The binder covers a patch of bacterial pyridoxamine 5'-phosphate oxidase made of helices, strands and their connecting loops. It is a nanobody, numbered sequentially along its chain rather than by an antibody scheme. All structures and binding changes here are computed, not observed.

Target: MSQLSMTSEQREKFLADVHVGVIAVDRDGRAPLAVPIWYGYEPGGQPYVWTGRGSLKERLIRAAGRFSLVAQDEKPPYRYVSVEGPAEFDEAPTADVVRGLAARYLPAEEVDGFVEQAYDDNAIVIRMRPEHWLSVDYGKGA

Starting binder: DVQLQASGGGSVQAGGSLRLSCVASQNISGSPFAGWYRQVPGSQRERVALIIKIVTEYAGSVEGRFTISRDNAKNSIYLQMNNLKPEDSAVYYCRAHFGRDYWGQGTQVTVSS

Folding the sequences together gives this model.
Amino acid sequence: MSQLSMTSEQREKFLADVHVGVIAVDRDGRAPLAVPIWYGYEPGGQPYVWTGRGSLKERLIRAAGRFSLVAQDEKPPYRYVSVEGPAEFDEAPTADVVRGLAARYLPAEEVDGFVEQAYDDNAIVIRMRPEHWLSVDYGKGA
Amino acid sequence: DVQLQASGGGSVQAGGSLRLSCVASQNISGSPFAGWYRQVPGSQRERVALIIKIVTEYAGSVEGRFTISRDNAKNSIYLQMNNLKPEDSAVYYCRAHFGRDYWGQGTQVTVSS
């Protein structure tokens, strides 16, 4: 194990902190789709994302059956966590799940307006069961 | 109050392109999200595209063909519409949030076969 790797507790805490994530999803005949995304996560649990039914993200994750999520620090010392695993779909998430996700990224006064605009019967939440982790903390090398 | 002015609609043959613009009367850099909606007479207004800072979401029927973007220097939100189809014909409305929601007046898009 690299001296720069995080422990399980460290990588889970890092992922639970707020970052704009990047998902990567395999697709036939092309480079993987890689896009920024909001995600939710609690240590010991499953990371999750929200999107609309029929979106490219949803279609590709469904076809591949799995995806990767990456989060990183944008300031020194640099750190990142990558986690991947099989996808699980919640076809009828409640507005509270979307509200909880929005609250991570928006000021409190903007959350209700966002949920009103973004949440409808078309919402899908995609969860991932973590199978493989990669993590680096360059601050450990000091 | 914020005023949103939508423009760029028009008539085009199937397969063509249009670029919709939505100009705000004040600085939009503080708005966390904006979107484009469309409405066909007799139907409810549907969300076409949403931009939330760097994250975008699209209706499945337009993804890959339409692109939402914003230009803070011009106080503008755009919808680039490519490979247009007759079913894309509608009045298109922009929506932006500045403490509360504001709507543009709409711009008509008509796609002929």
């Amino acid at each position: 194990m690299s001296q720069l790797s995080m422990t399980s507790e460290q990588r889970e805490k890092f992922l639970a902190d707020v970052h704009v994530g990047v998902i990567a999803v395999d697709r036939d005949g092309r480079a993987p789709l890689a896009v920024p995304i909001w995600y939710g996560y609690e240590p010991g649990g499953q990371p999750y994302v929200w999107t609309g039914r029929g979106s490219l993200k949803e279609r590709l994750i469904r076809a591949a059956g799995r995806f990767s999520l990456v989060a990183q620090d944008e300031k020194p010392p640099y750190r990142y966590v990558s986690v991947e695993g099989p996808a699980e779909f919640d076809e009828a998430p409640t507005a509270d799940v979307v509200r909880g996700l929005a609250a991570r990224y928006l000021p409190a006064e903007e959350v209700d307006g966002f949920v009103e605009q973004a949440y409808d019967d078309n919402a899908i939440v995609i969860r991932m069961r973590p199978e493989h982790w990669l993590s680096v903390d360059y601050g450990k090398g000091a | 109050d914020v005023q949103l002015q939508a423009s760029g609609g028009g008539s085009v043959q199937a397969g063509g392109s249009l670029r919709l613009s939505c100009v705000a009367s004040q600085n939009i850099s503080g708005s966390p999200f904006a979107g484009w909606y469309r409405q066909v007479p007799g139907s409810q207004r549907e969300r076409v595209a949403l931009i939330i800072k760097i994250v975008t979401e699209y209706a499945g029927s337009v993804e890959g063909r339409f692109t939402i973007s914003r230009d803070n220097a011009k106080n503008s939100i755009y919808l680039q519409m490519n490979n247009l189809k007759p079913e894309d014909s509608a009045v298109y409305y922009c929506r932006a949030h500045f403490g509360r929601d504001y709507w543009g007046q709409g711009t008509q898009v008509t796609v002929s076969s």

Each trial alters the reference, the best binder so far. The starting binder has no reliably modelled pose.

## Trial 1: position 97

Would H97->Q in CDR3 change how the binder holds the target? Yes, predicted binding weakens. Neither the ring nor the amide gives a dependable pose, so contacts cannot say why.

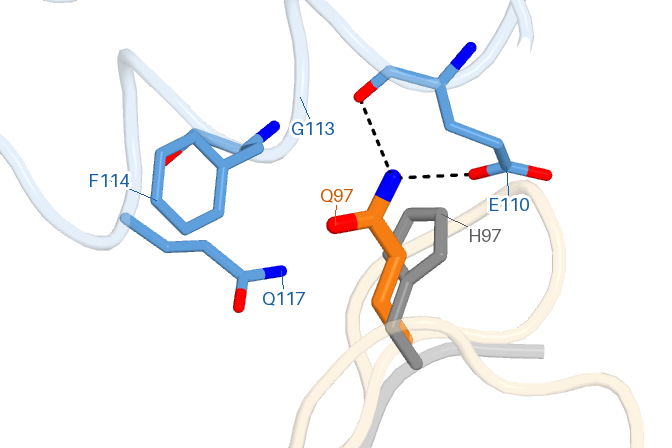
H97->Q near target E110 and Q117, with the old side chain gray, the new one orange and target residues blue. Each close-up shows one of several predicted models, with close polar atoms joined by dashes; only those that persist from model to model count as bonds in the text.

## Trial 2: all three CDRs

What do F33->Y, L50->I, I52->G and R95->D do to affinity? Together they reduce it in the model. The pose remains uncertain, and no single substitution can be blamed.

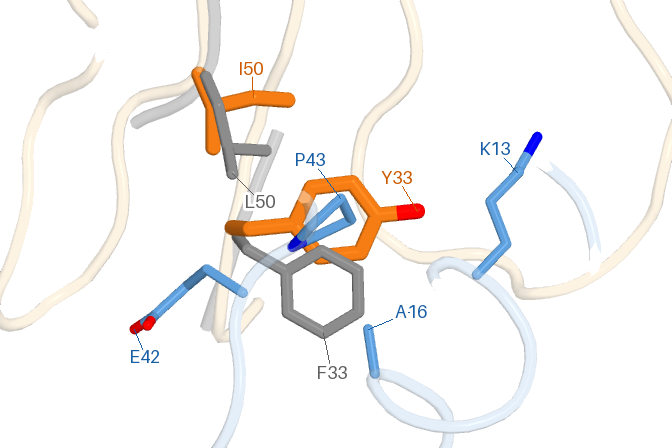
F33->Y and L50->I with target K13, A16, E42 and P43, the old binder laid onto the new pose.

## Trial 3: position 101

How does D101->Y in CDR3 compare with the reference? It probably underperforms. A bulky ring replaces an acid, but there is no trustworthy pose to explain the loss.

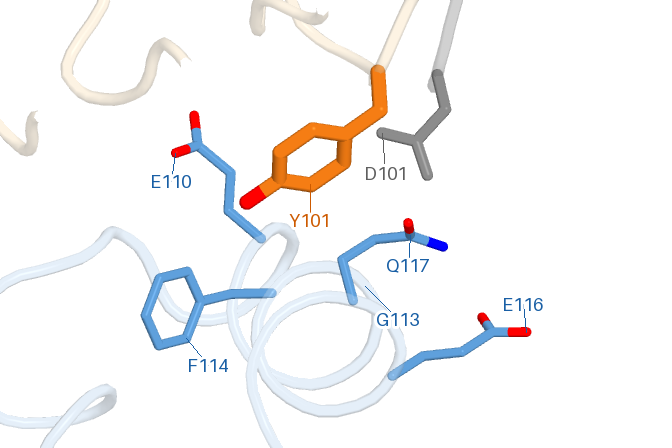
D101->Y near target E116 and Q117.

## Trial 4: position 52

Would I52->V in CDR2 make a difference? Yes, predicted binding strengthens, and this becomes the reference. A credible pose emerges, with valine against target W38 and F114. The shorter hydrophobic side chain may fit these rings better.

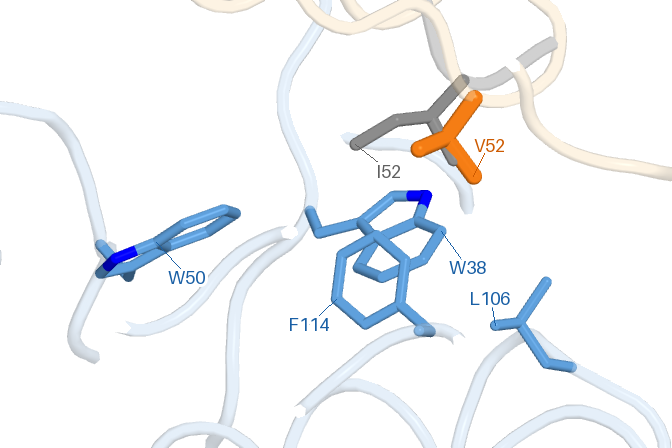
I52->V with target W38 and F114.

## Trial 5: position 52

What does V52->R do to affinity? It sharply reduces the predicted value. Valine's seat on target W38 and F114 gives way to an uncertain pose, suggesting that a long, charged side chain does not fit there.

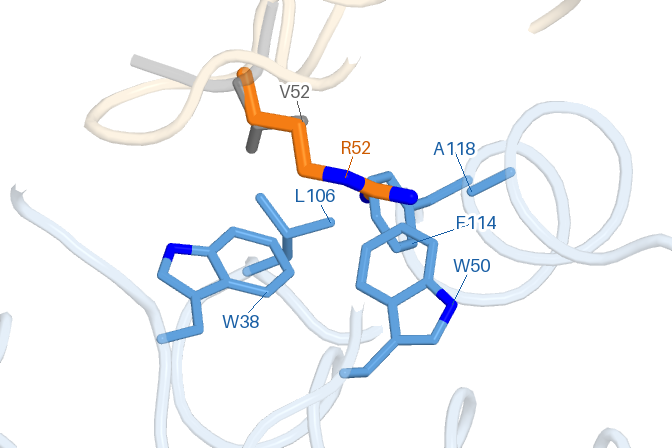
V52->R with target W38 and F114, the variant laid onto the earlier design's pose.

## Trial 6: position 32

How does P32->H in CDR1 compare with the reference? It probably outperforms it, and is kept. Proline touches target L106 and E110, whereas histidine lies against L106 and P107. That packing may outweigh the loss of binder H97's hydrogen bond to E110.

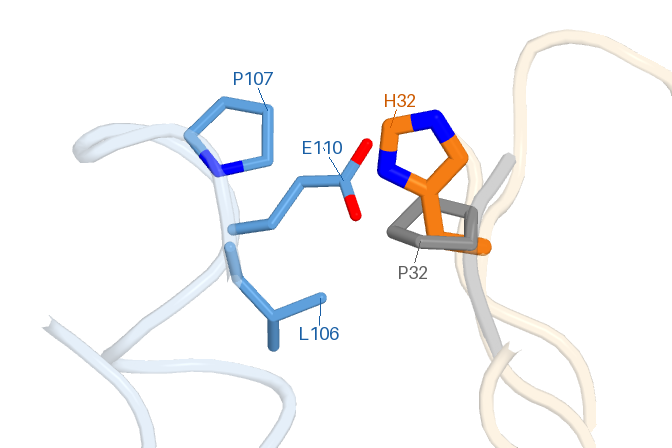
P32->H with target L106, P107 and E110.

## Trial 7: position 97

Would H97->Y alter binding? Yes, it is predicted to be stronger, and tyrosine stays. Histidine only grazes target G113, while tyrosine rests on both E110 and G113. Glycine has no side chain, which plausibly leaves room for a broad ring. Binder F33 also gains contact with target E110, and V52 with L106.

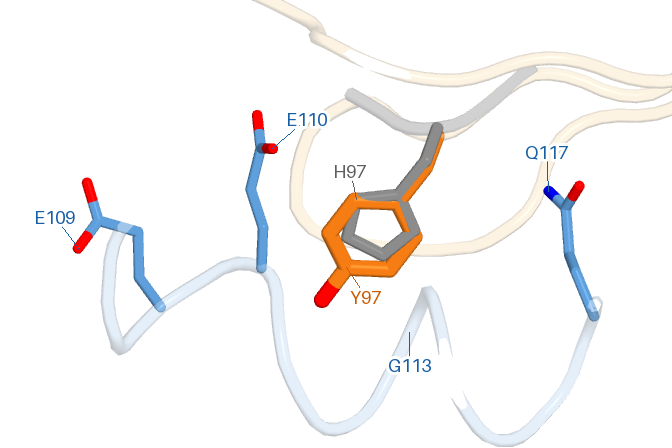
H97->Y with target E110 and G113.

## Trial 8: position 32

What does H32->D do to affinity? Computed affinity falls steeply. In the current reference, histidine touches target L106, P107 and E110, hydrogen bonding to E110 through side chain and backbone. Aspartate keeps only the E110 contact and brings two negative charges together, which likely repel. Binder D101 also loses its hydrogen bond to target Q117.

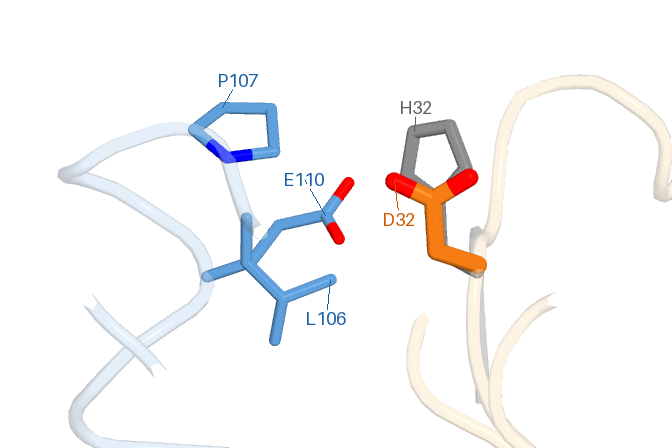
H32->D with target L106, P107 and E110.

## Trial 9: position 97

How does Y97->N measure up? It probably falls far short of the reference. Asparagine gives up target E110 and G113 and merely brushes Q117, while binder F33 loses E110. The small amide seems unable to cover what the ring covers.

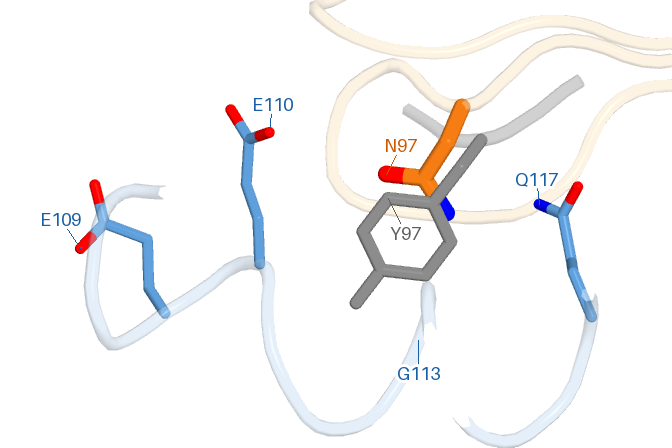
Y97->N with target E110, G113 and Q117.

## Trial 10: position 52

Would V52->T bind any differently? Yes, more weakly in the model. Of valine's partners, target W38, L106 and F114, threonine keeps only W38. The shapes are similar, so the hydroxyl probably suits this hydrophobic spot poorly. Nearby, binder I54 moves from target P36 to V20 and W38, and binder F33 and K53 each lose a contact.

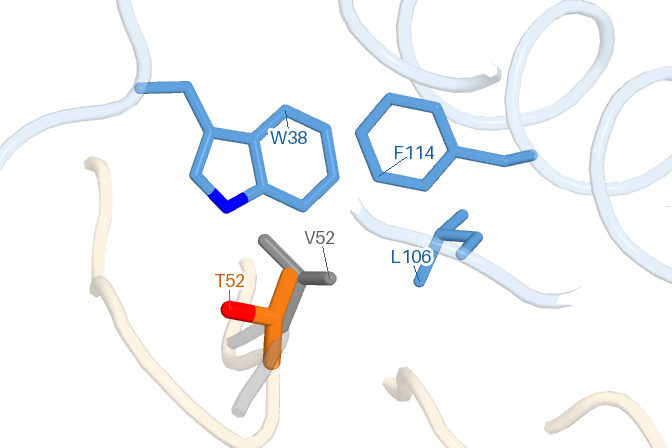
V52->T with target W38, L106 and F114.

## Trial 11: position 97

What does Y97->M do to affinity? It greatly reduces predicted affinity. Tyrosine's contacts with target E110 and G113 are replaced by no reliable pose at all. A flexible hydrophobic chain apparently cannot stand in for the flat ring.

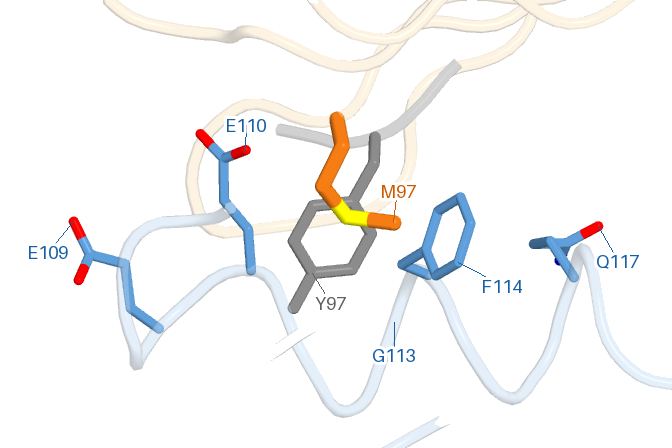
Y97->M with target E110 and G113.

## Trial 12: all three CDRs

How do F33->Y, G35->R, L50->N and A96->N compare with the reference? They probably do far worse, and the pose becomes uncertain. Beforehand, binder F33 lies across target E110, G113, F114 and Q117, L50 touches F114 and A118, and G35 and A96 graze Q117. Added bulk and polarity may disrupt this face, though no substitution is isolated.

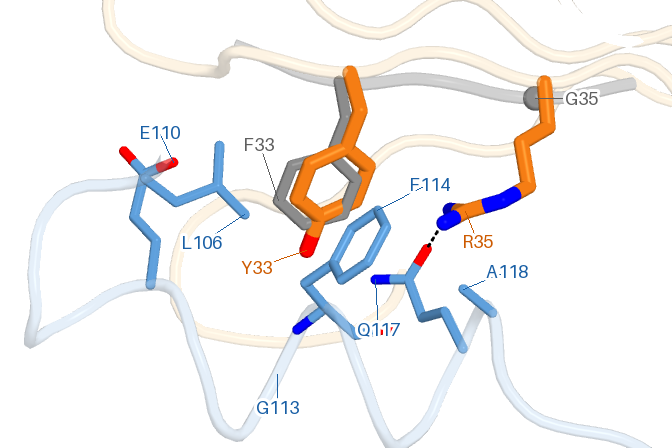
F33->Y and G35->R with target F114, Q117 and A118.

## Trial 13: CDR2 and CDR3

Would K53->G, I54->V, V55->I and D101->S change binding? Yes, they are predicted to strengthen it, and all carry forward. I55 adds target P36 to valine's contacts with I37 and W38, and V54 stays on P36. S101 keeps the hydrogen bond to target Q117 without placing an acid beside E116.

Better packing and less repulsion may offset the losses: binder K53's hydrogen bond to the target Y105 backbone, T56's to K57, and the contacts of F33 with E110 and V52 with L106. The credit belongs to the group.

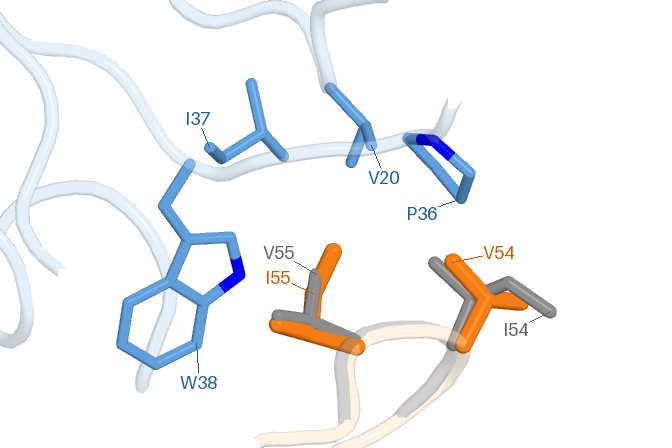
V55->I and I54->V with target P36, I37 and W38.

## Trial 14: all three CDRs

What do F33->Y, L50->I, E57->M and A96->E do to affinity? They cut it heavily in the model. Y33 loses target L106 and G113, I50 loses F114, and E96 makes no lasting contact. M57 touches target W50 but lacks glutamate's hydrogen bonds and its salt bridge to K57. Binder R95 also loses its salt bridge to target E116. Any of these could contribute.

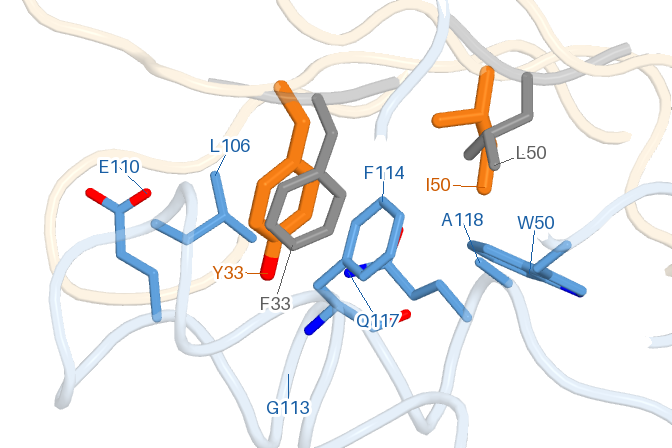
F33->Y and L50->I with target L106, G113, F114 and A118.

## Trial 15: position 57

How does E57->N in CDR2 fare against the reference? It probably underperforms by a wide margin. Glutamate rests on target W50 and T51, hydrogen bonds to T51 and the G52 backbone, and pairs with K57. Asparagine only skims W50, presumably lacking both reach and charge. A new salt bridge from binder R47 to target D120 does not compensate.

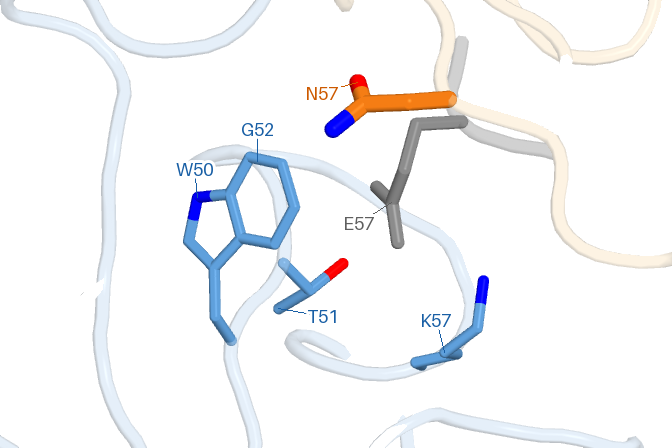
E57->N with target W50, T51, G52 and K57.

## Trial 16: all three CDRs

Would G30->A, I55->V, E57->R and Y97->H leave binding any different? Yes, much weaker by prediction, with a shifted pose. R57 abandons target T51, G52 and K57 for the A118 backbone and D120. V55 leaves target P36 and I37 for W50, H97 trades tyrosine's packing for a hydrogen bond to E110, and A30 loses a faint E110 contact. Charge reversal may drive the shift, but it is not tested alone.

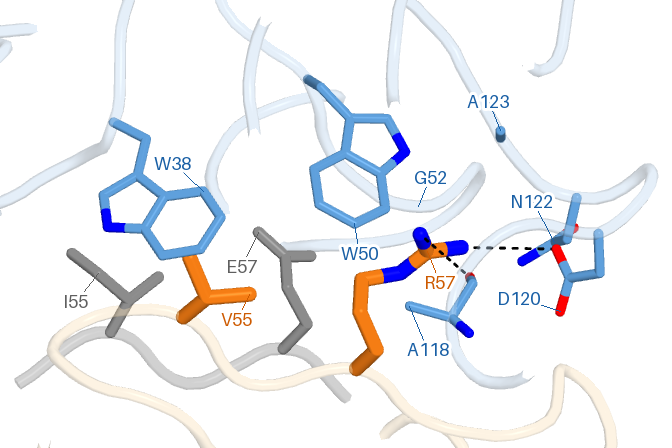
E57->R and I55->V with target W38, W50, A118 and D120.

## What the target wants

The best design comes from trial 13 and carries P32->H, I52->V, K53->G, I54->V, V55->I, H97->Y and D101->S. It is predicted to bind far better than the start, with moderate confidence in its interface.

Final binder: DVQLQASGGGSVQAGGSLRLSCVASQNISGSHFAGWYRQVPGSQRERVALIVGVITEYAGSVEGRFTISRDNAKNSIYLQMNNLKPEDSAVYYCRAYFGRSYWGQGTQVTVSS

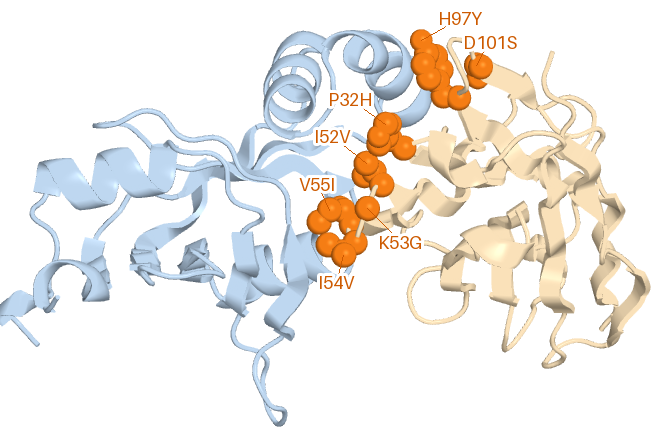
The final complex, with the target pale blue, the binder pale orange and side chains that differ from the start as orange spheres.

The predictions favor a compact hydrophobic valine at binder position 52 against target W38 and F114, histidine at 32 beside P107 and E110, tyrosine at 97 over E110 and G113, and glutamate at 57 reaching T51, G52 and K57.

Support is less direct for positions changed only in groups or left untouched. Binder F33 and L50 cover target F114, V54 and I55 cover P36, and R95 pairs with E116. A small, neutral S101 hydrogen bonds to target Q117, whose backbone also engages binder framework residues Y37 and R47.

The predictions disfavor an acid at binder position 32, polar or long side chains at 52, an amide or methionine at 97, and giving up the glutamate at 57.